# Side-chain replacements in a minibinder for a CGNR zinc finger protein

The target is a CGNR zinc finger domain-containing protein from Streptomyces.

Target sequence: MAAHGGPPLRLTETTAGEMREAAATIAKILDLDDEDAAAEAINALLDRYPARPRLERVPERRWSLRATAPHDAPAPWLLSTAALALALWLSERGYCAWGRCAAPGCDRYFVDTGRRSPQRYCSTRCGTRVRVAAHRDRGR

Starting binder, the first baseline: ETIEEKEKVIEFSVQELEKAKSKDSSAFNYFALSALIDYVDLAKSSTEEEVEEFMTPKFAEEFMEALQ

Modelled complex:
């Protein structure tokens, strides 16, 4: 929460550093593929940056659990909200259903929605790029 | 790679999250996590100045509001 309706807030260079550190912390969890290790890391984040999950009624549907956070500053908010979102996803999928793109030169992370086999690329574009390069190499 | 391209990624992620709010819980949770991961990816590839001057305000203005 960065409301600027009155006197200047104390958003400083340290806030930007905290956001980069928060992103790096979340990325380290996304590098995990062991569900026990991931659960431990996620719980540690929630211990330090508590979330405030809320049940919400979606239209024509059941109650669902939403990730929310009782923090004013962006970095704690990001950490707690991401930790709860990861916890919900891990619980729903039963394993670390995320990954780092396998395309050479790509460092992006993705949420794995693969049905029959694990997703390998962050996007269709990266998958196409790798397949086109592989076809070109074979046709030589 | 440009700030304009990064802005479009964030705006798209937030738009998809807003659409998902009226759908089932699995759709919302997926898009919420996807949007947060997109932000993480962009922050990793951004300079400290870009994070301070653009990414952090954008997060506070859009992601924090959309996820509440």
């Amino acid at each position: 929460m960065a409301a600027h309706g009155g006197p200047p807030l104390r958003l400083t260079e340290t806030t930007a550093g905290e956001m980069r550190e928060a992103a790096a912390t979340i990325a380290k969890i996304l590098d995990l593929d062991d569900e026990d290790a991931a659960a431990e890391a996620i719980n540690a984040l929630l211990d330090r940056y508590p979330a405030r999950p809320r049940l919400e009624r979606v239209p024509e549907r059941r109650w669902s659990l939403r990730a929310t956070a009782p923090h004013d500053a962006p970095a704690p908010w990001l950490l707690s909200t991401a930790a709860l979102a990861l916890a919900l996803w891990l619980s729903e999928r039963g394993y670390c259903a995320w990954g780092r793109c396998a395309a050479p030169g790509c460092d992006r992370y993705f949420v794995d929605t693969g049905r029959r086999s694990p997703q390998r690329y962050c996007s269709t574009r990266c998958g196409t790029r790798v397949r086109v390069a592989a076809h070109r190499d074979r046709g030589r | 790679e440009t700030i304009e391209e990064k802005e479009k990624v964030i705006e798209f992620s937030v738009q998809e999250l807003e659409k998902a709010k009226s759908k089932d819980s699995s759709a919302f949770n997926y898009f919420a996590l996807s949007a947060l991961i997109d932000y993480v990816d962009l922050a990793k590839s951004s300079t400290e100045e870009e994070v301070e001057e653009f990414m952090t305000p954008k997060f506070a203005e859009e992601f924090m509001e959309a996820l509440q």

All structures and binding effects here are predictions from computer models, not measurements.

## E52I + F59L + M64E

Problem: In the binder's third helix, Glu52 touches target Ala16, Phe59 contacts Met19, Pro74, Trp77 and Leu78, and Met64 meets Pro74 and Trp77. Is this mutant predicted to bind more strongly or more weakly than the baseline?

Solution: Far more weakly. The binder shifts: Ile52 adds target Leu11, Leu59 keeps only Trp77, and Glu64 pairs with Arg66 instead. Lost hydrophobic coverage may be responsible, though no single replacement can be blamed.

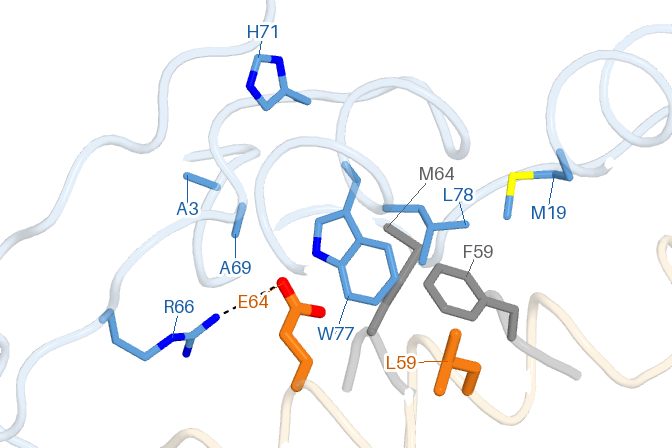
F59L and M64E near target Met19, Arg66, Trp77 and Leu78, with old side chains gray, new ones orange and target residues blue. Throughout, dashed lines are the polar contacts of just the one model drawn; the text goes by what most predictions agree on, which may be fewer bonds.

## Y39K

Problem: Tyr39, in the binder's central helix, rests against target Met19 and Leu78. Do the predictions make lysine worth pursuing here?

Solution: No, modelled binding is far worse, and no reliable binding arrangement emerges. A flexible, charged chain probably substitutes poorly for a ring against these nonpolar residues.

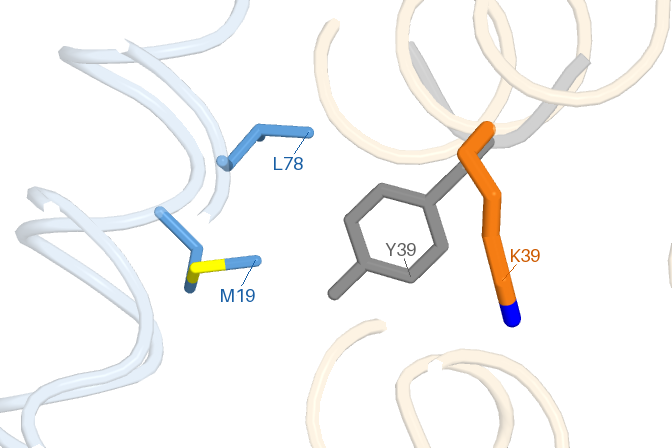
Y39K with target Met19 and Leu78.

## D41T

Problem: The central helix's Asp41 touches target Arg108 and Tyr109, hydrogen-bonding to the latter's backbone. Is the threonine mutant expected to bind worse?

Solution: Yes. Thr41 keeps the hydrogen bond and Arg108 contact but stops packing against Tyr109, and the binder's third helix loses contacts. Threonine's branching near the backbone may suit this helical position poorly.

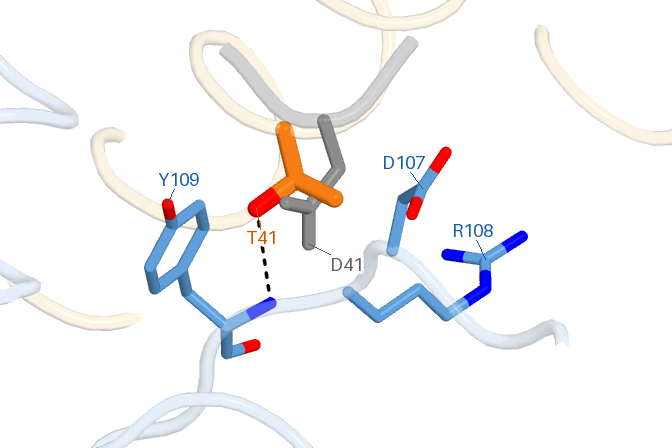
D41T with target Asp107, Arg108 and Tyr109.

## L67F

Problem: Leu67, near the binder's C-terminus, touches target Trp77. Is it true that phenylalanine lowers predicted affinity?

Solution: No, it raises it, and L67F joins the baseline. Phe67 retains Trp77 and also reaches target Thr81, so the larger ring probably covers more of that helix.

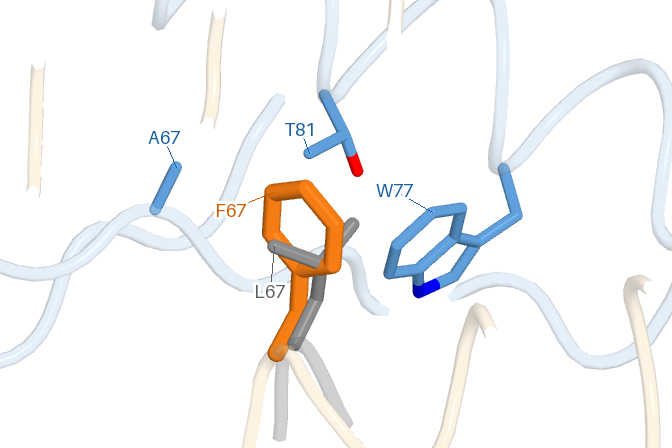
L67F with target Ala67, Trp77 and Thr81.

## F28I

Problem: Binder Phe28 lies against Arg66 on a target strand. Does isoleucine make a weaker or stronger modelled partner?

Solution: Weaker, it appears. Ile28 still touches Arg66, but hydrogen bonds from binder Lys21 to Arg66 and binder Ser26 to target Glu92 disappear. A flat aromatic face may support the arginine better than a branched chain does.

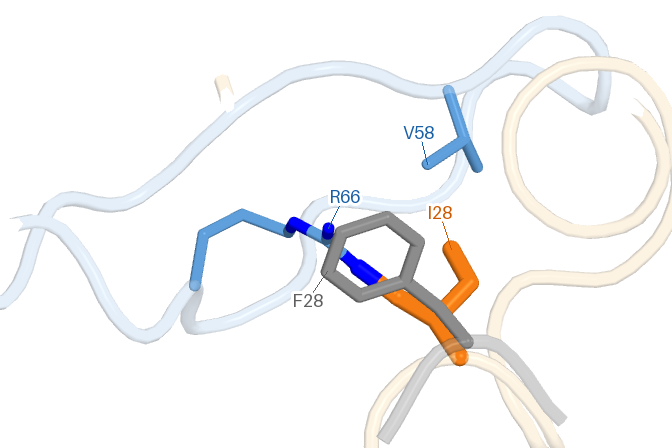
F28I with target Val58 and Arg66.

## F28A + T56W + F67W

Problem: Binder Phe28 contacts target Arg66, Thr56 touches Met19 and Pro74, and Phe67 meets Trp77 and Thr81. Does this mutant model as a stronger or weaker binder?

Solution: A much weaker one. The binder repositions, Ala28 has no lasting contact, Trp56 adds target Leu11 and Trp77, and Trp67 moves to Arg66 and Ala67. The added bulk may disturb the fit just as the Phe28 ring is lost, but these effects cannot be separated.

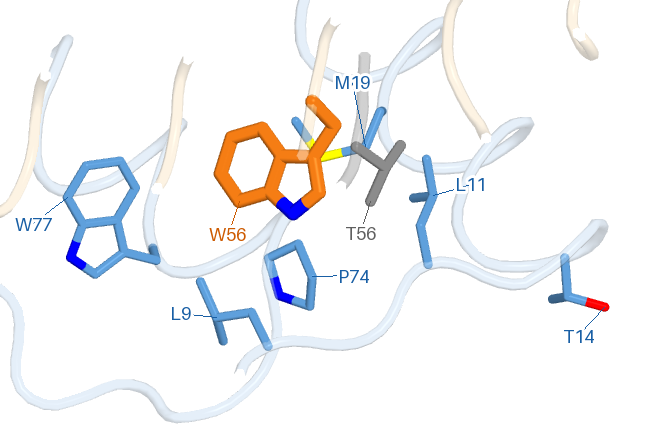
T56W with target Leu11, Met19, Pro74 and Trp77.

## L36R

Problem: Leu36, in the binder's central helix, sits against target Thr81 and Ala82. Is arginine worth pursuing for predicted binding?

Solution: No, the mutant fares far worse. Arg36 adds target Leu78 and a hydrogen bond to Thr81, while binder Phe67 loses Thr81. Burying a long, charged side chain on this largely nonpolar surface probably costs more than the bond returns.

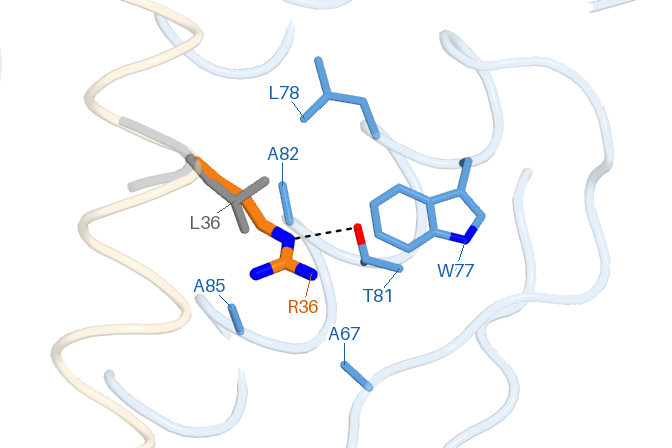
L36R with target Leu78, Thr81 and Ala82.

## E1M

Problem: The binder's N-terminal Glu1 forms a salt bridge with target Arg108. Is methionine expected to worsen binding?

Solution: No, it improves predicted binding, and E1M is carried forward. Met1 makes no persistent target contact, although binder Asn29 gains packing against target Ala85 and binder Ser46 a backbone hydrogen bond to Arg20. The contacts at position 1 do not explain the gain.

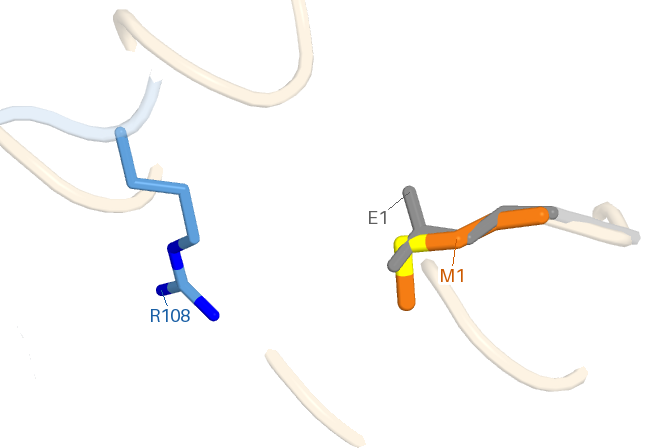
E1M with target Arg108.

## V51T

Problem: Val51, in the binder's third helix, contacts target Ala16, Met19 and Arg20. A colleague expects threonine to bind more poorly. Does the prediction agree?

Solution: Yes. Thr51 hydrogen-bonds to Arg20 but loses Ala16 and Met19. The two side chains have similar shapes, which suggests that this spot prefers a methyl group to a hydroxyl.

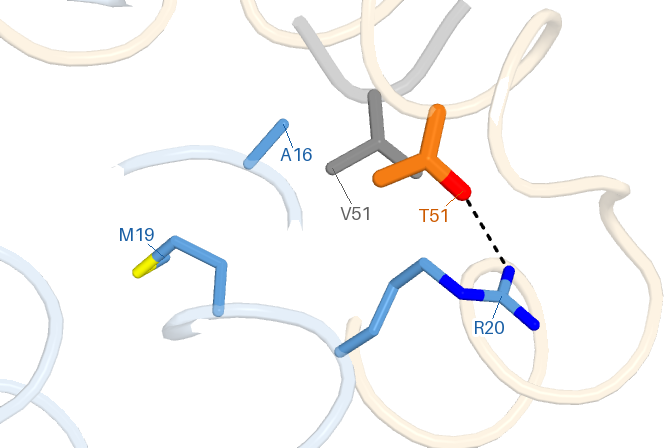
V51T with target Ala16, Met19 and Arg20.

## K44R

Problem: Binder Lys44 touches target Ala27 and lies near the similarly charged Arg100. Does arginine make a weaker or stronger predicted partner?

Solution: Apparently neither, so Lys44 stays. Arg44 adds packing against target Tyr109, plus a salt bridge and hydrogen bond with Asp107. It remains near Arg100, and exposed polar contacts may gain little over contact with water.

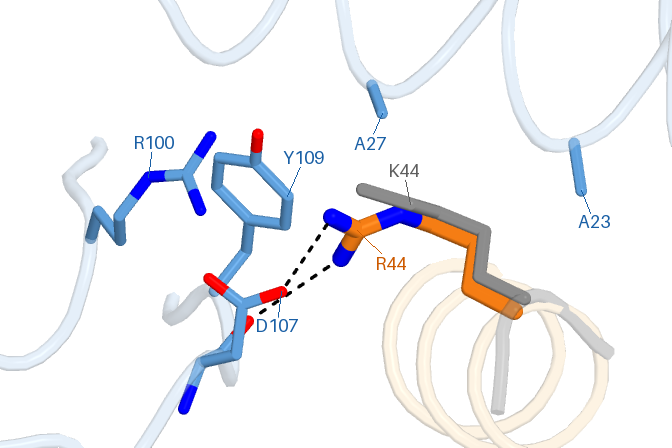
K44R with target Ala27, Arg100, Asp107 and Tyr109.

## D41N

Problem: Binder Asp41 now forms a salt bridge with target Arg108, besides its packing and its hydrogen bond to the Tyr109 backbone. Is the asparagine mutant computed to bind more strongly or more weakly?

Solution: Neither; it is about equivalent and is not adopted. Asn41 keeps the hydrogen bond and touches Arg108, without the salt bridge or Tyr109 packing. Negative charge seems dispensable here, so threonine's earlier penalty more likely reflects shape.

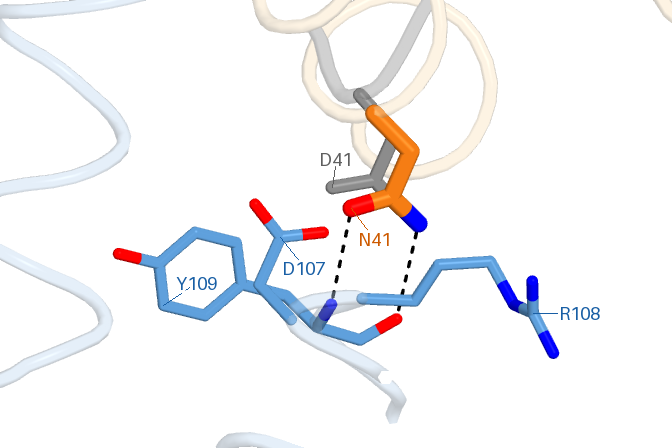
D41N with target Asp107, Arg108 and Tyr109.

## Y30K

Problem: The central helix's Tyr30 contacts target Trp89, Val111 and Thr113. Do the predictions support pursuing lysine?

Solution: No, modelled binding is worse. Lys30 retains Trp89 and Thr113 but loses Val111. Its narrow chain probably covers this patch less fully than the ring and brings charge to a hydrophobic surface.

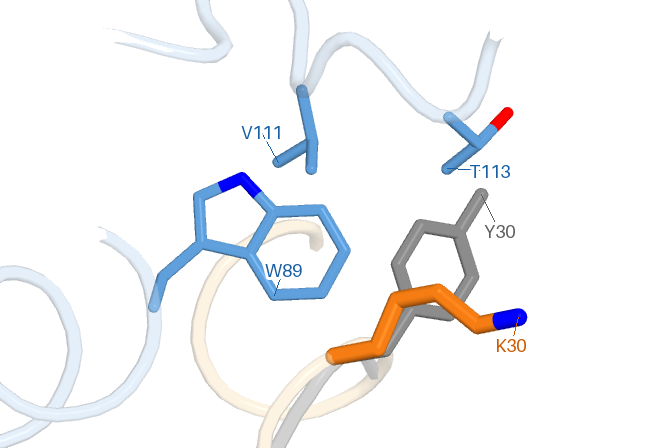
Y30K with target Trp89, Val111 and Thr113.

## Y39G

Problem: Glycine replaces binder Tyr39, which lies against target Met19 and Leu78. Is binding predicted to worsen?

Solution: Yes, greatly. Gly39 holds no stable contact and may also loosen the helix. Together with Y39K, this suggests that the site needs a large, uncharged side chain.

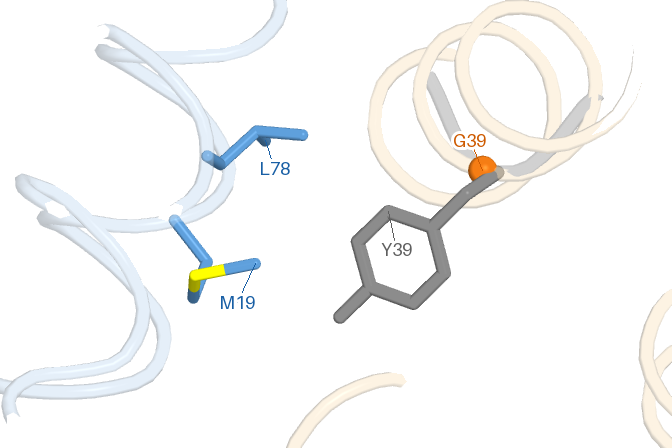
Y39G with target Met19 and Leu78.

## D41W + A60K + F63M

Problem: Binder Asp41 engages target Arg108 and Tyr109, while Ala60 only grazes Pro74 and Phe63 brushes Trp77. Is it true that this mutant has poorer predicted affinity?

Solution: No, its predicted affinity is higher, and all three replacements enter the baseline. Trp41 lies against target Asp107, Arg108 and Tyr109 and hydrogen-bonds to Asp107. Lys60 touches Pro74 and bonds to the Thr12 backbone, while Met63 has no consistent contact. The broad ring and longer lysine could both help, but neither is tested alone.

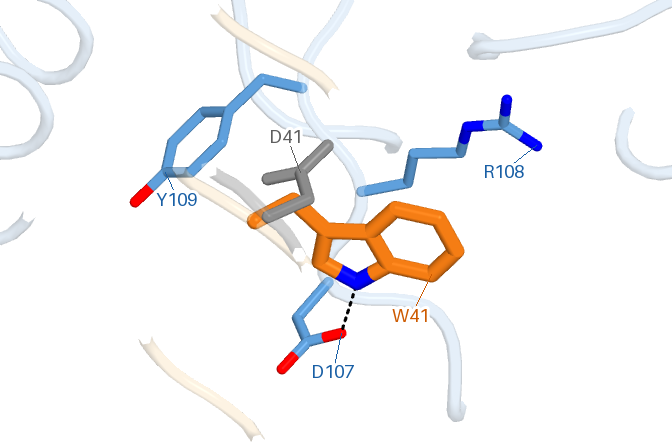
D41W with target Asp107, Arg108 and Tyr109.

## I37L

Problem: The central helix's Ile37 contacts target Leu30, Tyr109 and Phe110. Does leucine make a weaker or stronger modelled partner?

Solution: Apparently neither, so Ile37 remains. Leu37 keeps Leu30 and Tyr109 but loses Phe110. Hydrophobic bulk seems to matter more here than exact branching.

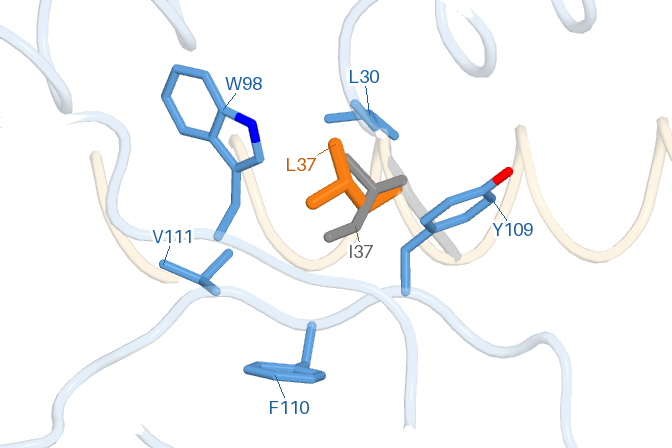
I37L with target Leu30, Tyr109 and Phe110.

## F59H

Problem: Binder Phe59 nestles among target Met19, Pro74, Trp77 and Leu78. Is the histidine mutant predicted to be a stronger or weaker binder?

Solution: A weaker one. His59 maintains none of those contacts, and binder Thr56 loses Pro74. A smaller, polar ring probably suits this hydrophobic cluster poorly.

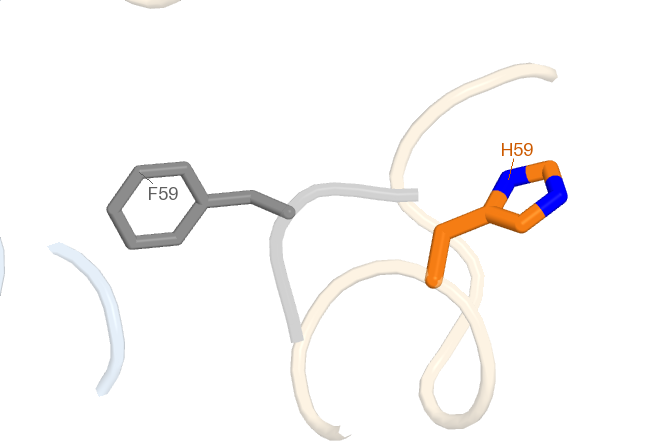
F59H with the old binder overlaid on the new pose and no target residue near enough to draw.

## T56E

Problem: Thr56, in the binder's third helix, touches target Pro74. Is glutamate worth pursuing for predicted binding?

Solution: No, the mutant fares worse. Glu56 meets target Thr15 instead, and binder Lys60 loses its hydrogen bond to Thr12. The charged chain may turn away from the nonpolar surface around Pro74.

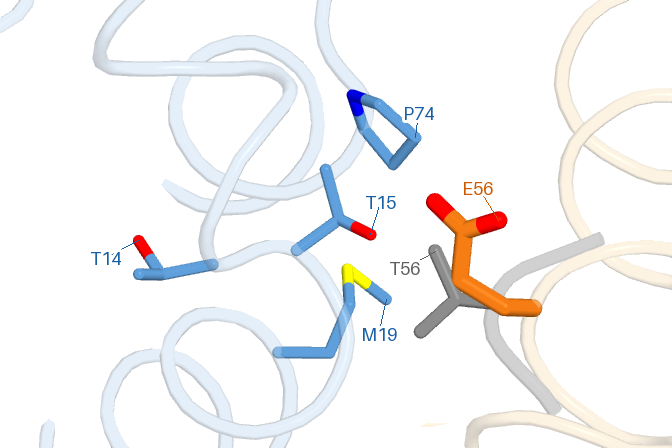
T56E with target Thr14, Thr15, Met19 and Pro74.

## What this target wants from a binder

The best design carries E1M + D41W + A60K + F63M + L67F. It has a confidently modelled interface and is predicted to bind far better than the starting binder.

Final sequence: MTIEEKEKVIEFSVQELEKAKSKDSSAFNYFALSALIDYVWLAKSSTEEEVEEFMTPKFKEEMMEAFQ

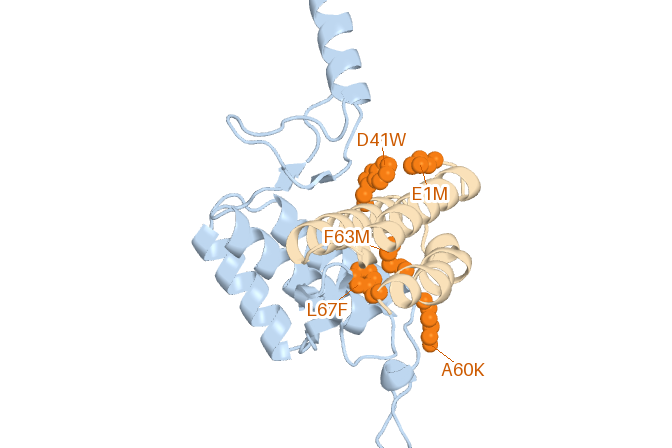
The whole final complex, with the target pale blue, the binder pale orange and side chains that differ from the start as orange spheres.

The predictions favor a hydrophobic core built from two binder helices. In the central helix, they favor Tyr39 against target Met19 and Leu78, Leu36 against Thr81 and Ala82, and isoleucine or leucine at 37 against Leu30 and Tyr109. Rings are preferred at binder positions 28, beside target Arg66, and 30, beside Trp89 and Val111. Binder Leu33 and Val40 also sit in this core but are untested.

In the binder's third helix, the predictions favor nonpolar Val51 and compact Thr56, with Phe59 and Phe67 flanking target Trp77. The edge near target Asp107 and Arg108 is more tolerant: binder position 44 accepts lysine or arginine, and 41 accepts aspartate or asparagine, with tryptophan favored only as part of a combination.

The predictions argue against lysine at binder positions 30 and 39, arginine at 36, glutamate at 56, glycine at 39, histidine at 59, and threonine at 41 or 51. Above all, they discourage trading hydrophobic packing for charge or polarity in the core, even when a new hydrogen bond forms.